Point mutations in a nanobody directed at a DUF433 domain-containing protein

The surface that this nanobody covers on its target, a DUF433 domain-containing protein from Truepera sp., combines strands and loops near the N-terminus with a neighboring helical face. All structures and changes in binding described here come from computation, not from laboratory measurement.

Target sequence: MAIALEPIPLPLTADEHGVVRVTGTRVPIDFIVYDYRNGATAEDIVEHYPTLKLSDVHAVLSYYLEHRREVDAYVAEQEGLANAKRHEVERAYQRKDLRERLLARLQNPPPDSSR

Starting nanobody sequence: QVQLVESGGGLVQAGGSLRLSCAASGRTSILKAMGWFRQAQGKEREFVATIFLSGGSTYYTNSVKGRFTISRDDATNTVYLQMNSLKPEDTAIYYCAAMRVNLPGLVGNAGLYNYWGQGTQVTVSS

Here is the predicted structure of the unmutated complex.
Amino acid sequence: MAIALEPIPLPLTADEHGVVRVTGTRVPIDFIVYDYRNGATAEDIVEHYPTLKLSDVHAVLSYYLEHRREVDAYVAEQEGLANAKRHEVERAYQRKDLRERLLARLQNPPPDSSR
Amino acid sequence: QVQLVESGGGLVQAGGSLRLSCAASGRTSILKAMGWFRQAQGKEREFVATIFLSGGSTYYTNSVKGRFTISRDDATNTVYLQMNSLKPEDTAIYYCAAMRVNLPGLVGNAGLYNYWGQGTQVTVSS
């Protein structure tokens, strides 16, 4: 007889943007992974994010150690999405600012030199 | 955003087969995986199977391995669950679900699936 192994539910929920957080908190698992990579213990992480239960932090870290490649890829993807969004906002602002300067120039044209 | 529509449920005798379909529409490009959960009367919703849309990796709960096969049609964003050798304990409402994260170790966690169908009843008589 083999033991039936099924995925163990973790205290994790994905929001509408694909961000995975500890259920009942606003803490993304990215933050737990970052602290752990920098040498934090589970207790250090709870002190840093007091809404977390120590048991939930241990569950996330246990999962991470067993699935390191997939979690690292998930974290990298989230960083990439955040960076792309920031660049898009910056480009939109730059286009709007240029348009506003051009409109202002049309209302206050420089002195006529030769037209 | 994303809508999931199941079909193919019904009544079947033990030992029989059914094929469920789930068609995804809307902003389907954000989806990383589609799968199936089921809920029997008086029980909690449980994971059945999931397929990842990139690469085609499949995952099954132990009680359905060898009997159920999940597959997809790349062209139509449709996922199928072929259910063979059905047993009365497979009786449940089957829900299609989809998630936008690539975390295969968590396919059994319903909290990671943002999109759900309305469910289709499967009844297996003895």
């Amino acid at each position: 007889m083999a033991i039936a192994l099924e995925p163990i539910p973790l205290p994790l929920t994905a929001d509408e943007h694909g961000v995975v957080r500890v259920t009942g908190t606003r803490v993304p698992i990215d933050f737990i992974v970052y602290d752990y990579r920098n040498g934090a213990t589970a207790e250090d992480i709870v002190e840093h994010y007091p809404t977390l239960k120590l048991s939930d932090v241990h569950a996330v870290l246990s999962y991470y150690l067993e699935h390191r490649r997939e979690v690292d890829a998930y974290v990298a993807e989230q960083e990439g999405l955040a960076n792309a969004k920031r660049h898009e906002v910056e480009r939109a602002y730059q286009r709007k600012d240029l348009r506003e300067r051009l409109l202002a120039r049309l209302q206050n044209p420089p002195p006529d030199s030769s037209r | 955003q994303v809508q999931l529509v199941e079909s193919g449920g019904g009544l079947v005798q033990a030992g029989g087969s059914l094929r469920l379909s789930c068609a995804a529409s809307g902003r389907t490009s954000i989806l990383k995986a589609m799968g199936w959960f089921r809920q029997a009367q008086g029980k909690e919703r449980e994971f059945v199977a999931t397929i990842f849309l990139s690469g085609g990796s499949t995952y099954y709960t132990n009680s359905v391995k060898g009997r159920f096969t999940i597959s997809r049609d790349d062209a139509t964003n449709t996922v199928y669950l072929q259910m063979n050798s059905l047993k009365p304990e497979d009786t449940a409402i089957y829900y299609c679900a989809a998630m936008r994260v690539n975390l295969p170790g968590l396919v059994g966690n319903a909290g990671l699936y943002n999109y759900w169908g309305q469910g289709t009843q499967v009844t297996v008589s003895s």

Residues are numbered sequentially along each chain, not by an antibody scheme. The starting design meets the target mainly through CDR3. Binder residues 103 to 106 lie against the helical face around target Y63, E70 and Y74, while contacts on either side of them extend along target L10 to V20. In CDR1, binder K32 forms a salt bridge with target E77. Each step makes one CDR3 mutation in the parent, meaning the best design so far.

In step 1, N114→V is likely to be beneficial for binding relative to the starting design. The asparagine hydrogen-bonds to the backbone of target A14 and D15, whereas valine packs against A14, D15 and E16, where a strand runs into a loop. Binder V101 also gains contact with target V20 and Y74, and binder L112 loses target T13. A compact nonpolar group may fit this site better than an amide, which is costly to remove from water. This variant becomes the parent.

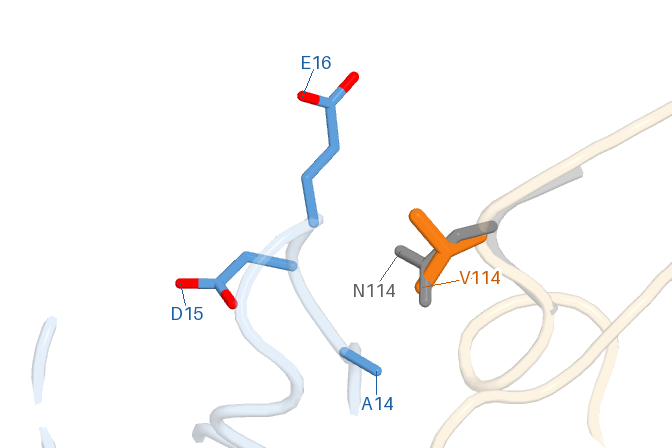
N114→V beside target A14, D15 and E16, with the old side chain in gray, the new one in orange and target residues in blue. The close-ups each come from a single predicted structure, whose polar contacts are dashed; the discussion ignores those that don't recur across predictions.

With N109→Y in place in step 2, predicted binding falls. The asparagine hydrogen-bonds to the backbone of target L10 and L12, while tyrosine simply rests against L10. Packing by the ring apparently does not replace a short amide's bonds to the main chain, and the parent is kept.

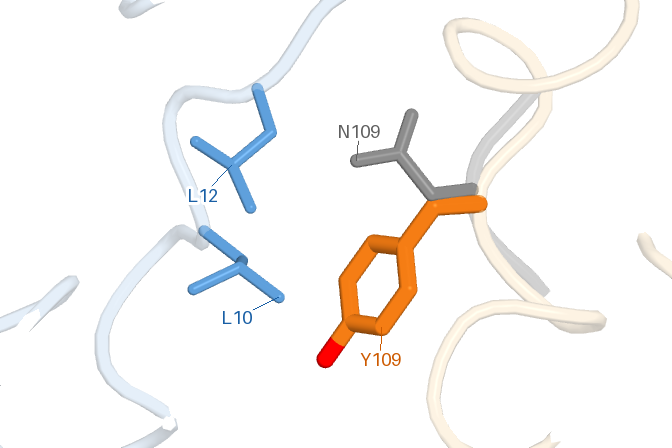
N109→Y with target L10 and L12.

For step 3, the modeled complex suggests that L103→M loosens binding compared with the parent. Leucine sits against target E70, V71 and Y74 on the helical face, and methionine retains only Y74. Both side chains are hydrophobic, so the branched shape of leucine probably fills this site better than a flexible, linear chain. Leucine is retained.

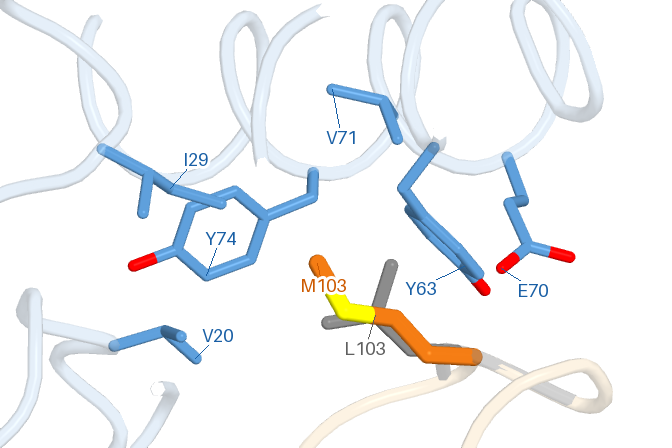
L103→M among target residues including Y63, E70, V71 and Y74.

The mutation in step 4, L106→F, is likely to be detrimental to binding. In the parent, leucine contacts target L10 and Y63. Phenylalanine keeps these and adds target L12, while binder N109 gains packing with target L10, and binder L112 with target T13 and A14. The added contacts do not explain the poorer result, and the mutation is dropped.

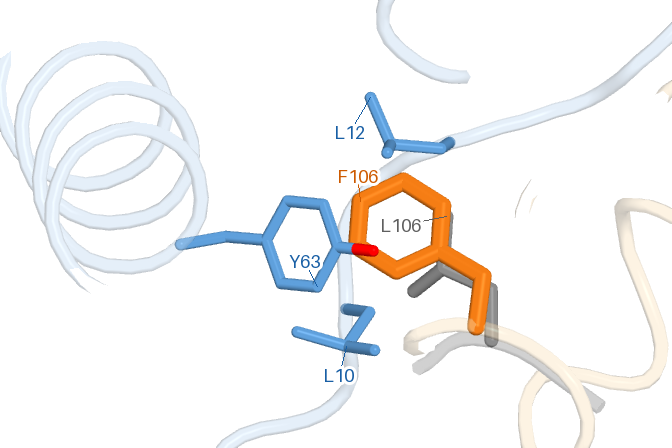
L106→F with target L10, L12 and Y63.

Once R100→V is introduced in step 5, computed binding rises. Arginine lies along target E16, H17 and G18 and hydrogen-bonds to the E16 backbone, whereas valine only grazes D15, E16 and G18. The contacts alone do not account for the gain, although a short, β-branched residue might steady CDR3 or avoid the cost of ordering a long side chain. The new parent carries V100 and V114.

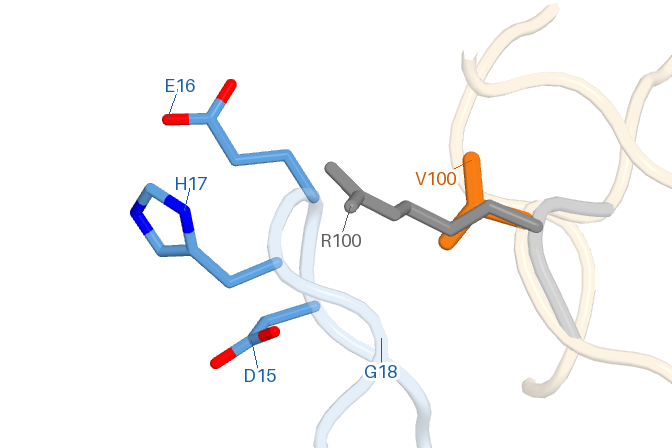
R100→V beside target D15, E16, H17 and G18.

Step 6 applies N109→Y to this new parent, and the model again points to looser binding. Here the asparagine hydrogen-bonds to the backbone of target L10, and tyrosine trades that bond for packing on the same residue. The same result in both backgrounds supports a role for the polar contact, and N109 stays.

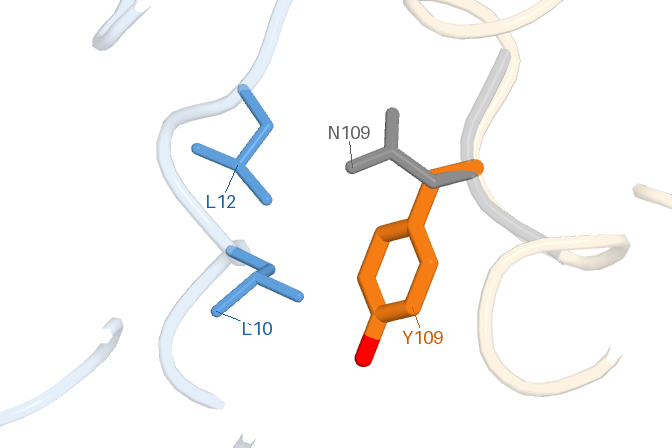
N109→Y in the V100 background, with target L10 and L12.

In step 7, V101→F is expected to be strongly detrimental to binding. Valine touches target G18, V20 and Y74, spanning the strand region and the helical face, while phenylalanine contacts A14 and V20. Binder G105 loses its backbone hydrogen bond to target E70, and binder V114 loses target A14. A new bond from binder N109 to the target L12 backbone and contact between binder L112 and target T13 evidently do not compensate. The ring may be too bulky to fit without displacing neighboring parts of CDR3, and it is not carried forward.

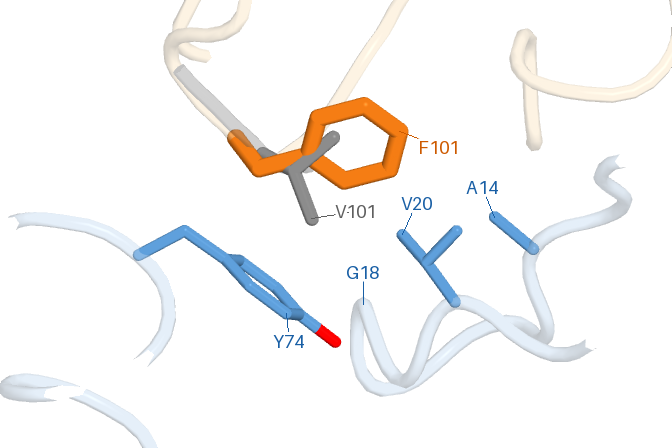
V101→F with target A14, G18, V20 and Y74.

With N109→D in step 8, predicted binding drops sharply. The hydrogen bond to the target L10 backbone disappears, and aspartate makes only marginal contact with that residue. Aspartate is nearly the size of asparagine but is negatively charged and lacks the amide NH2, which suggests that the target backbone needs a hydrogen-bond donor here. The parent is unchanged.

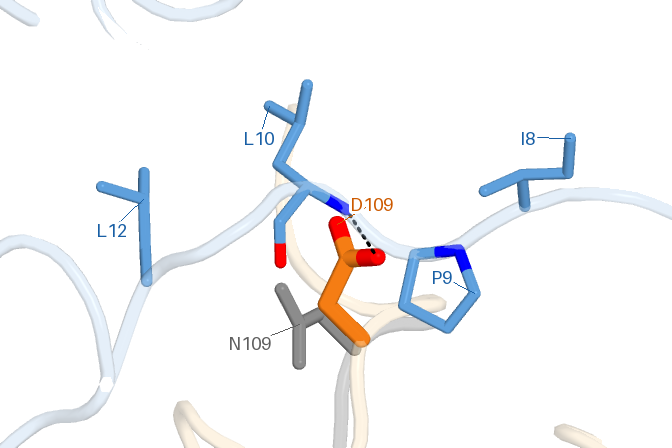
N109→D near target I8, P9, L10 and L12.

The modeled complex in step 9 suggests that G105→E greatly loosens binding. Glycine forms a backbone hydrogen bond to target E70; glutamate loses it and lies against target Y63, H67 and E70. Elsewhere, binder L112 gains target T13 and binder L106 loses target L12. A long, acidic side chain beside E70 plausibly brings both crowding and charge repulsion. The mutation is discarded.

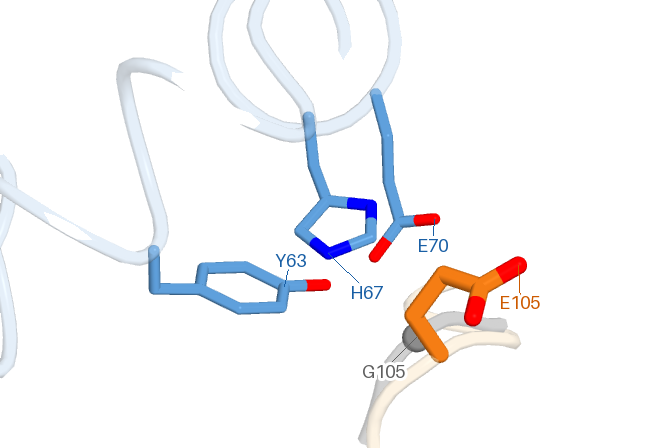
G105→E with target Y63, H67 and E70.

In step 10, G105→S is likely to benefit binding relative to the parent. Serine preserves the backbone hydrogen bond to target E70, adds side-chain hydrogen bonds to Y63 and E70, and touches H67. Its small, neutral hydroxyl appears to suit this polar patch well enough to outweigh the contacts lost between binder V101 and target V20 and between binder L106 and target L10. S105 joins V100 and V114 in the parent.

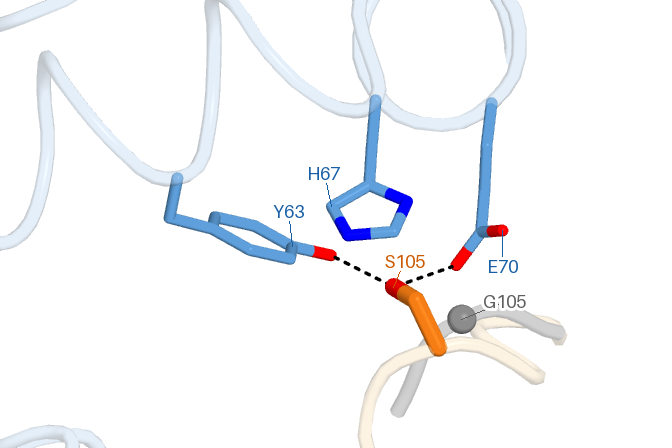
G105→S with target Y63, H67 and E70.

When L112→Y is made in step 11, computed binding falls steeply. Binder L112 packs against the target strand residues L12 and V20. Tyrosine still touches L12 and hydrogen-bonds to its backbone, but it leaves V20 and the nanobody shifts on the target. Binder N109 and G111 lose their hydrogen bonds to the backbone of target L10 and A14, respectively, and binder L106 loses target L12, although binder L103 gains target V71. The larger ring seems to push CDR3 out of alignment with the strand, and the parent is kept.

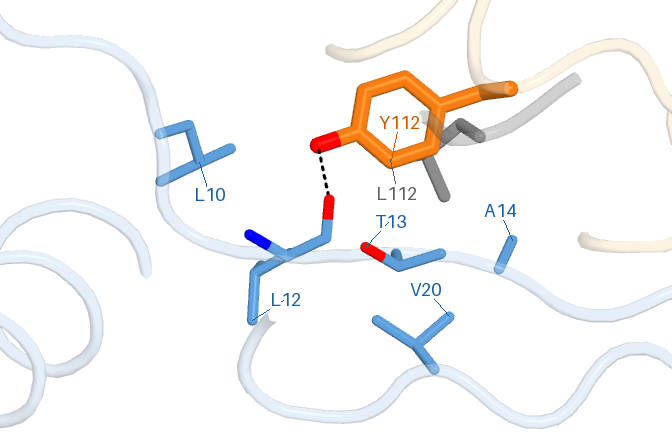
L112→Y with target L10, L12, T13, A14 and V20.

For step 12, the model indicates that L103→S loosens binding by a wide margin. Leucine packs against target E70 and Y74, whereas serine scarcely reaches E70. The only gain is packing between binder S105 and target Y63. Together with the methionine result, this implies that the helical face favors a sizable, branched hydrophobic group, and L103 remains.

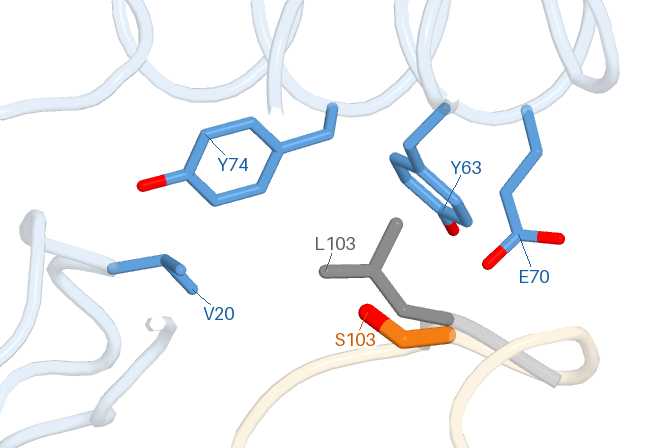
L103→S with target V20, Y63, E70 and Y74.

The mutation in step 13, V101→K, is predicted to be detrimental to binding. Valine in this parent contacts target G18. Lysine keeps that contact, reaches Y74, and forms a salt bridge with E77 and a hydrogen bond with Q78. However, binder N109 loses its bond to the target L10 backbone, and binder V114 loses target A14. As with phenylalanine, a larger residue here may cost more elsewhere in the loop than it gains locally. Valine is retained.

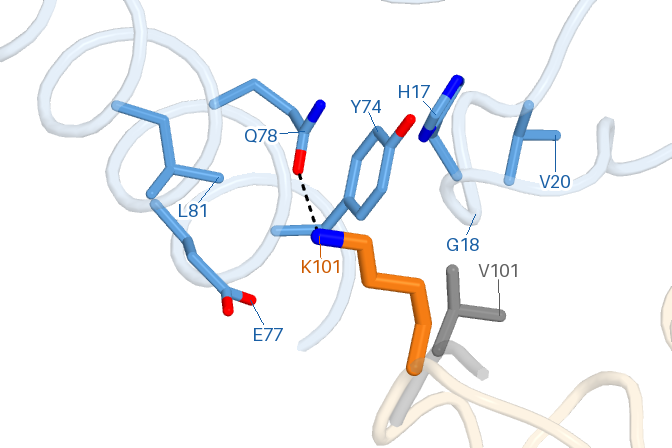
V101→K among target residues including G18, Y74, E77 and Q78.

With N109→V in place in step 14, modeled binding falls far below that of the parent. The hydrogen bond to the target L10 backbone is gone, and the nanobody adopts a different pose in which valine contacts target F31. A valine side chain cannot form hydrogen bonds, so the result is consistent with asparagine helping to fix the position of the loop. The variant is set aside.

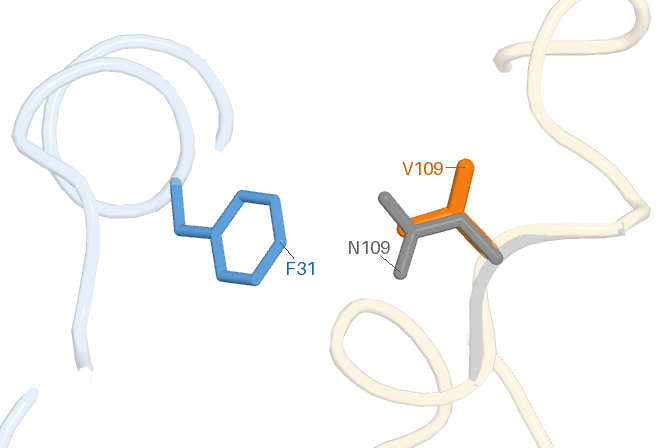
N109→V with target F31, showing the parent superimposed on the variant's pose.

In step 15, the modeled complex suggests that G108→F leaves binding essentially unchanged. Neither glycine nor phenylalanine makes a persistent contact with the target, so the ring seems to find no surface to engage. The parent keeps glycine.

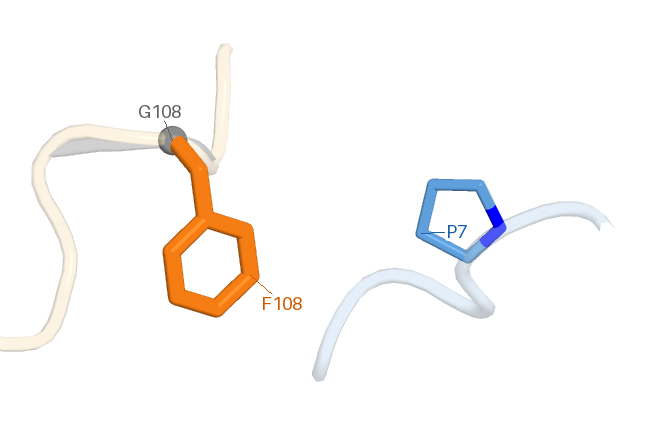
G108→F with target P7.

G108→N, in step 16, is likely to be neutral for binding. Where glycine has no stable contact, asparagine just brushes target P7. The position appears to lie at the margin of the interface and to accept quite different side chains. The mutation is not adopted.

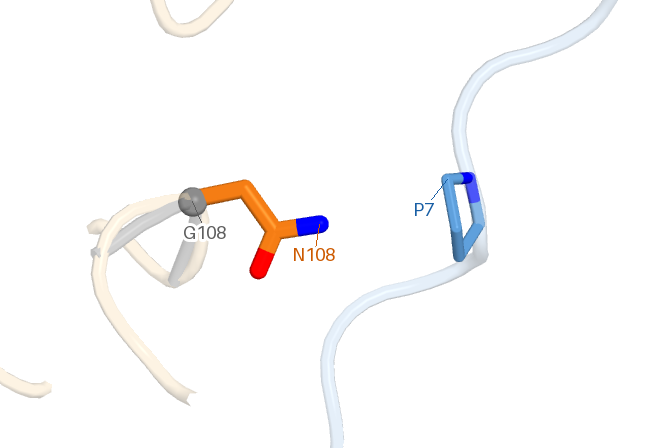
G108→N with target P7.

With Y115→F in step 17, predicted binding stays about level. Either ring makes only glancing contact with target E16, although binder L106 loses its packing with target L12 in the variant. The tyrosine hydroxyl probably contributes little, and the parent stands.

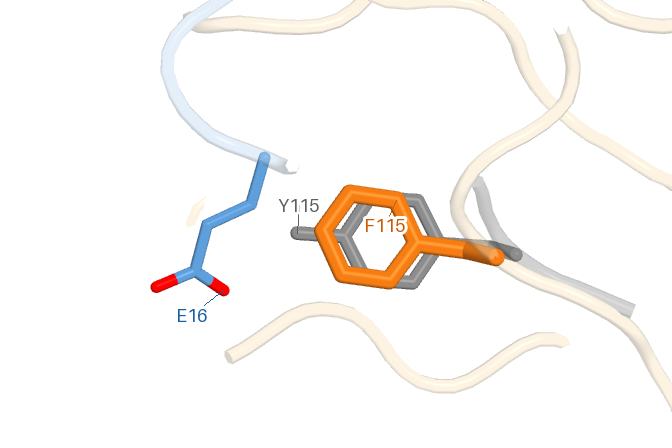
Y115→F with target E16.

For step 18, the model suggests that L112→V does not appreciably change binding. Leucine contacts target L12 and V20, while valine packs against A14, and binder S105 gains packing with target Y63. Unlike tyrosine, a smaller aliphatic residue seems able to find alternative packing without disturbing the nearby backbone bonds. Leucine is kept.

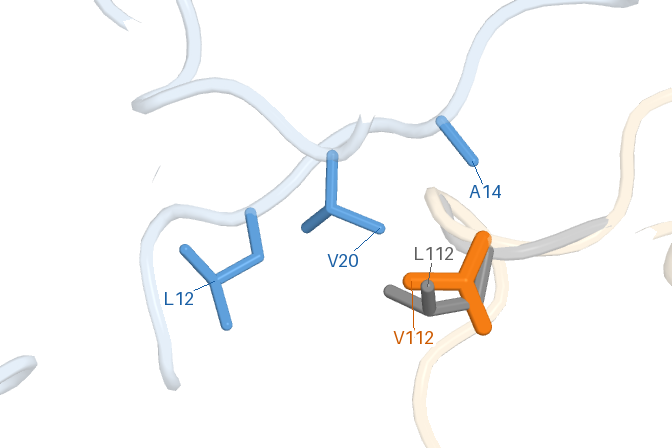
L112→V with target L12, A14 and V20.

The best design overall is the one obtained in step 10, which combines R100→V, G105→S and N114→V. It is predicted to bind far better than the starting nanobody, and its interface is modeled with confidence.

Final nanobody sequence: QVQLVESGGGLVQAGGSLRLSCAASGRTSILKAMGWFRQAQGKEREFVATIFLSGGSTYYTNSVKGRFTISRDDATNTVYLQMNSLKPEDTAIYYCAAMVVNLPSLVGNAGLYVYWGQGTQVTVSS

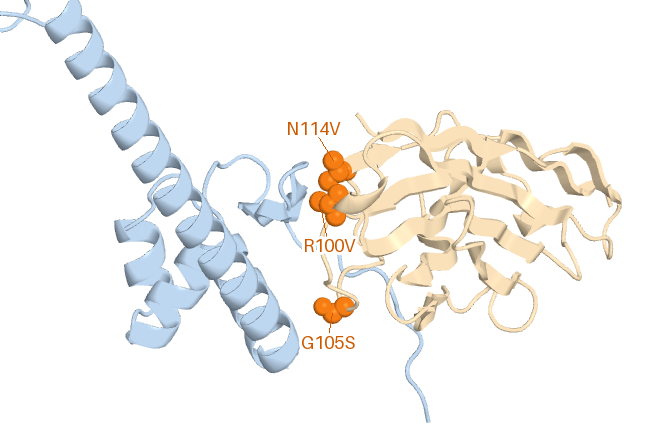
The whole final complex, with the target in pale blue, the nanobody in pale orange and the side chains that differ from the start as orange spheres.

Taken together, the predictions favor a CDR3 that engages the helical face and the N-terminal strands at once. On the helical side, they favor leucine at binder position 103, against target E70 and Y74, and a small, neutral hydrogen-bonding residue, serine, at 105, beside target Y63, H67 and E70. Binder P104, which is not varied, also rests on E70. At binder position 106, which links target Y63 and L12, leucine is preferred to phenylalanine.

Along the strands and adjoining loops, the favored design bonds to the target backbone, through the binder N109 side chain at target L10 and the binder G111 main chain at target A14. Around these bonds the predictions favor compact aliphatic side chains: valine at binder positions 100, 101 and 114, and leucine or valine at 112. Positions 108 and 115 are indifferent to the substitutions tried. The changes to avoid in the binder are aromatic rings at 101, 106, 109 or 112, acidic groups at 105 or 109, lysine at 101, methionine or serine at 103, and loss of the amide at 109, even where the replacement makes new contacts of its own.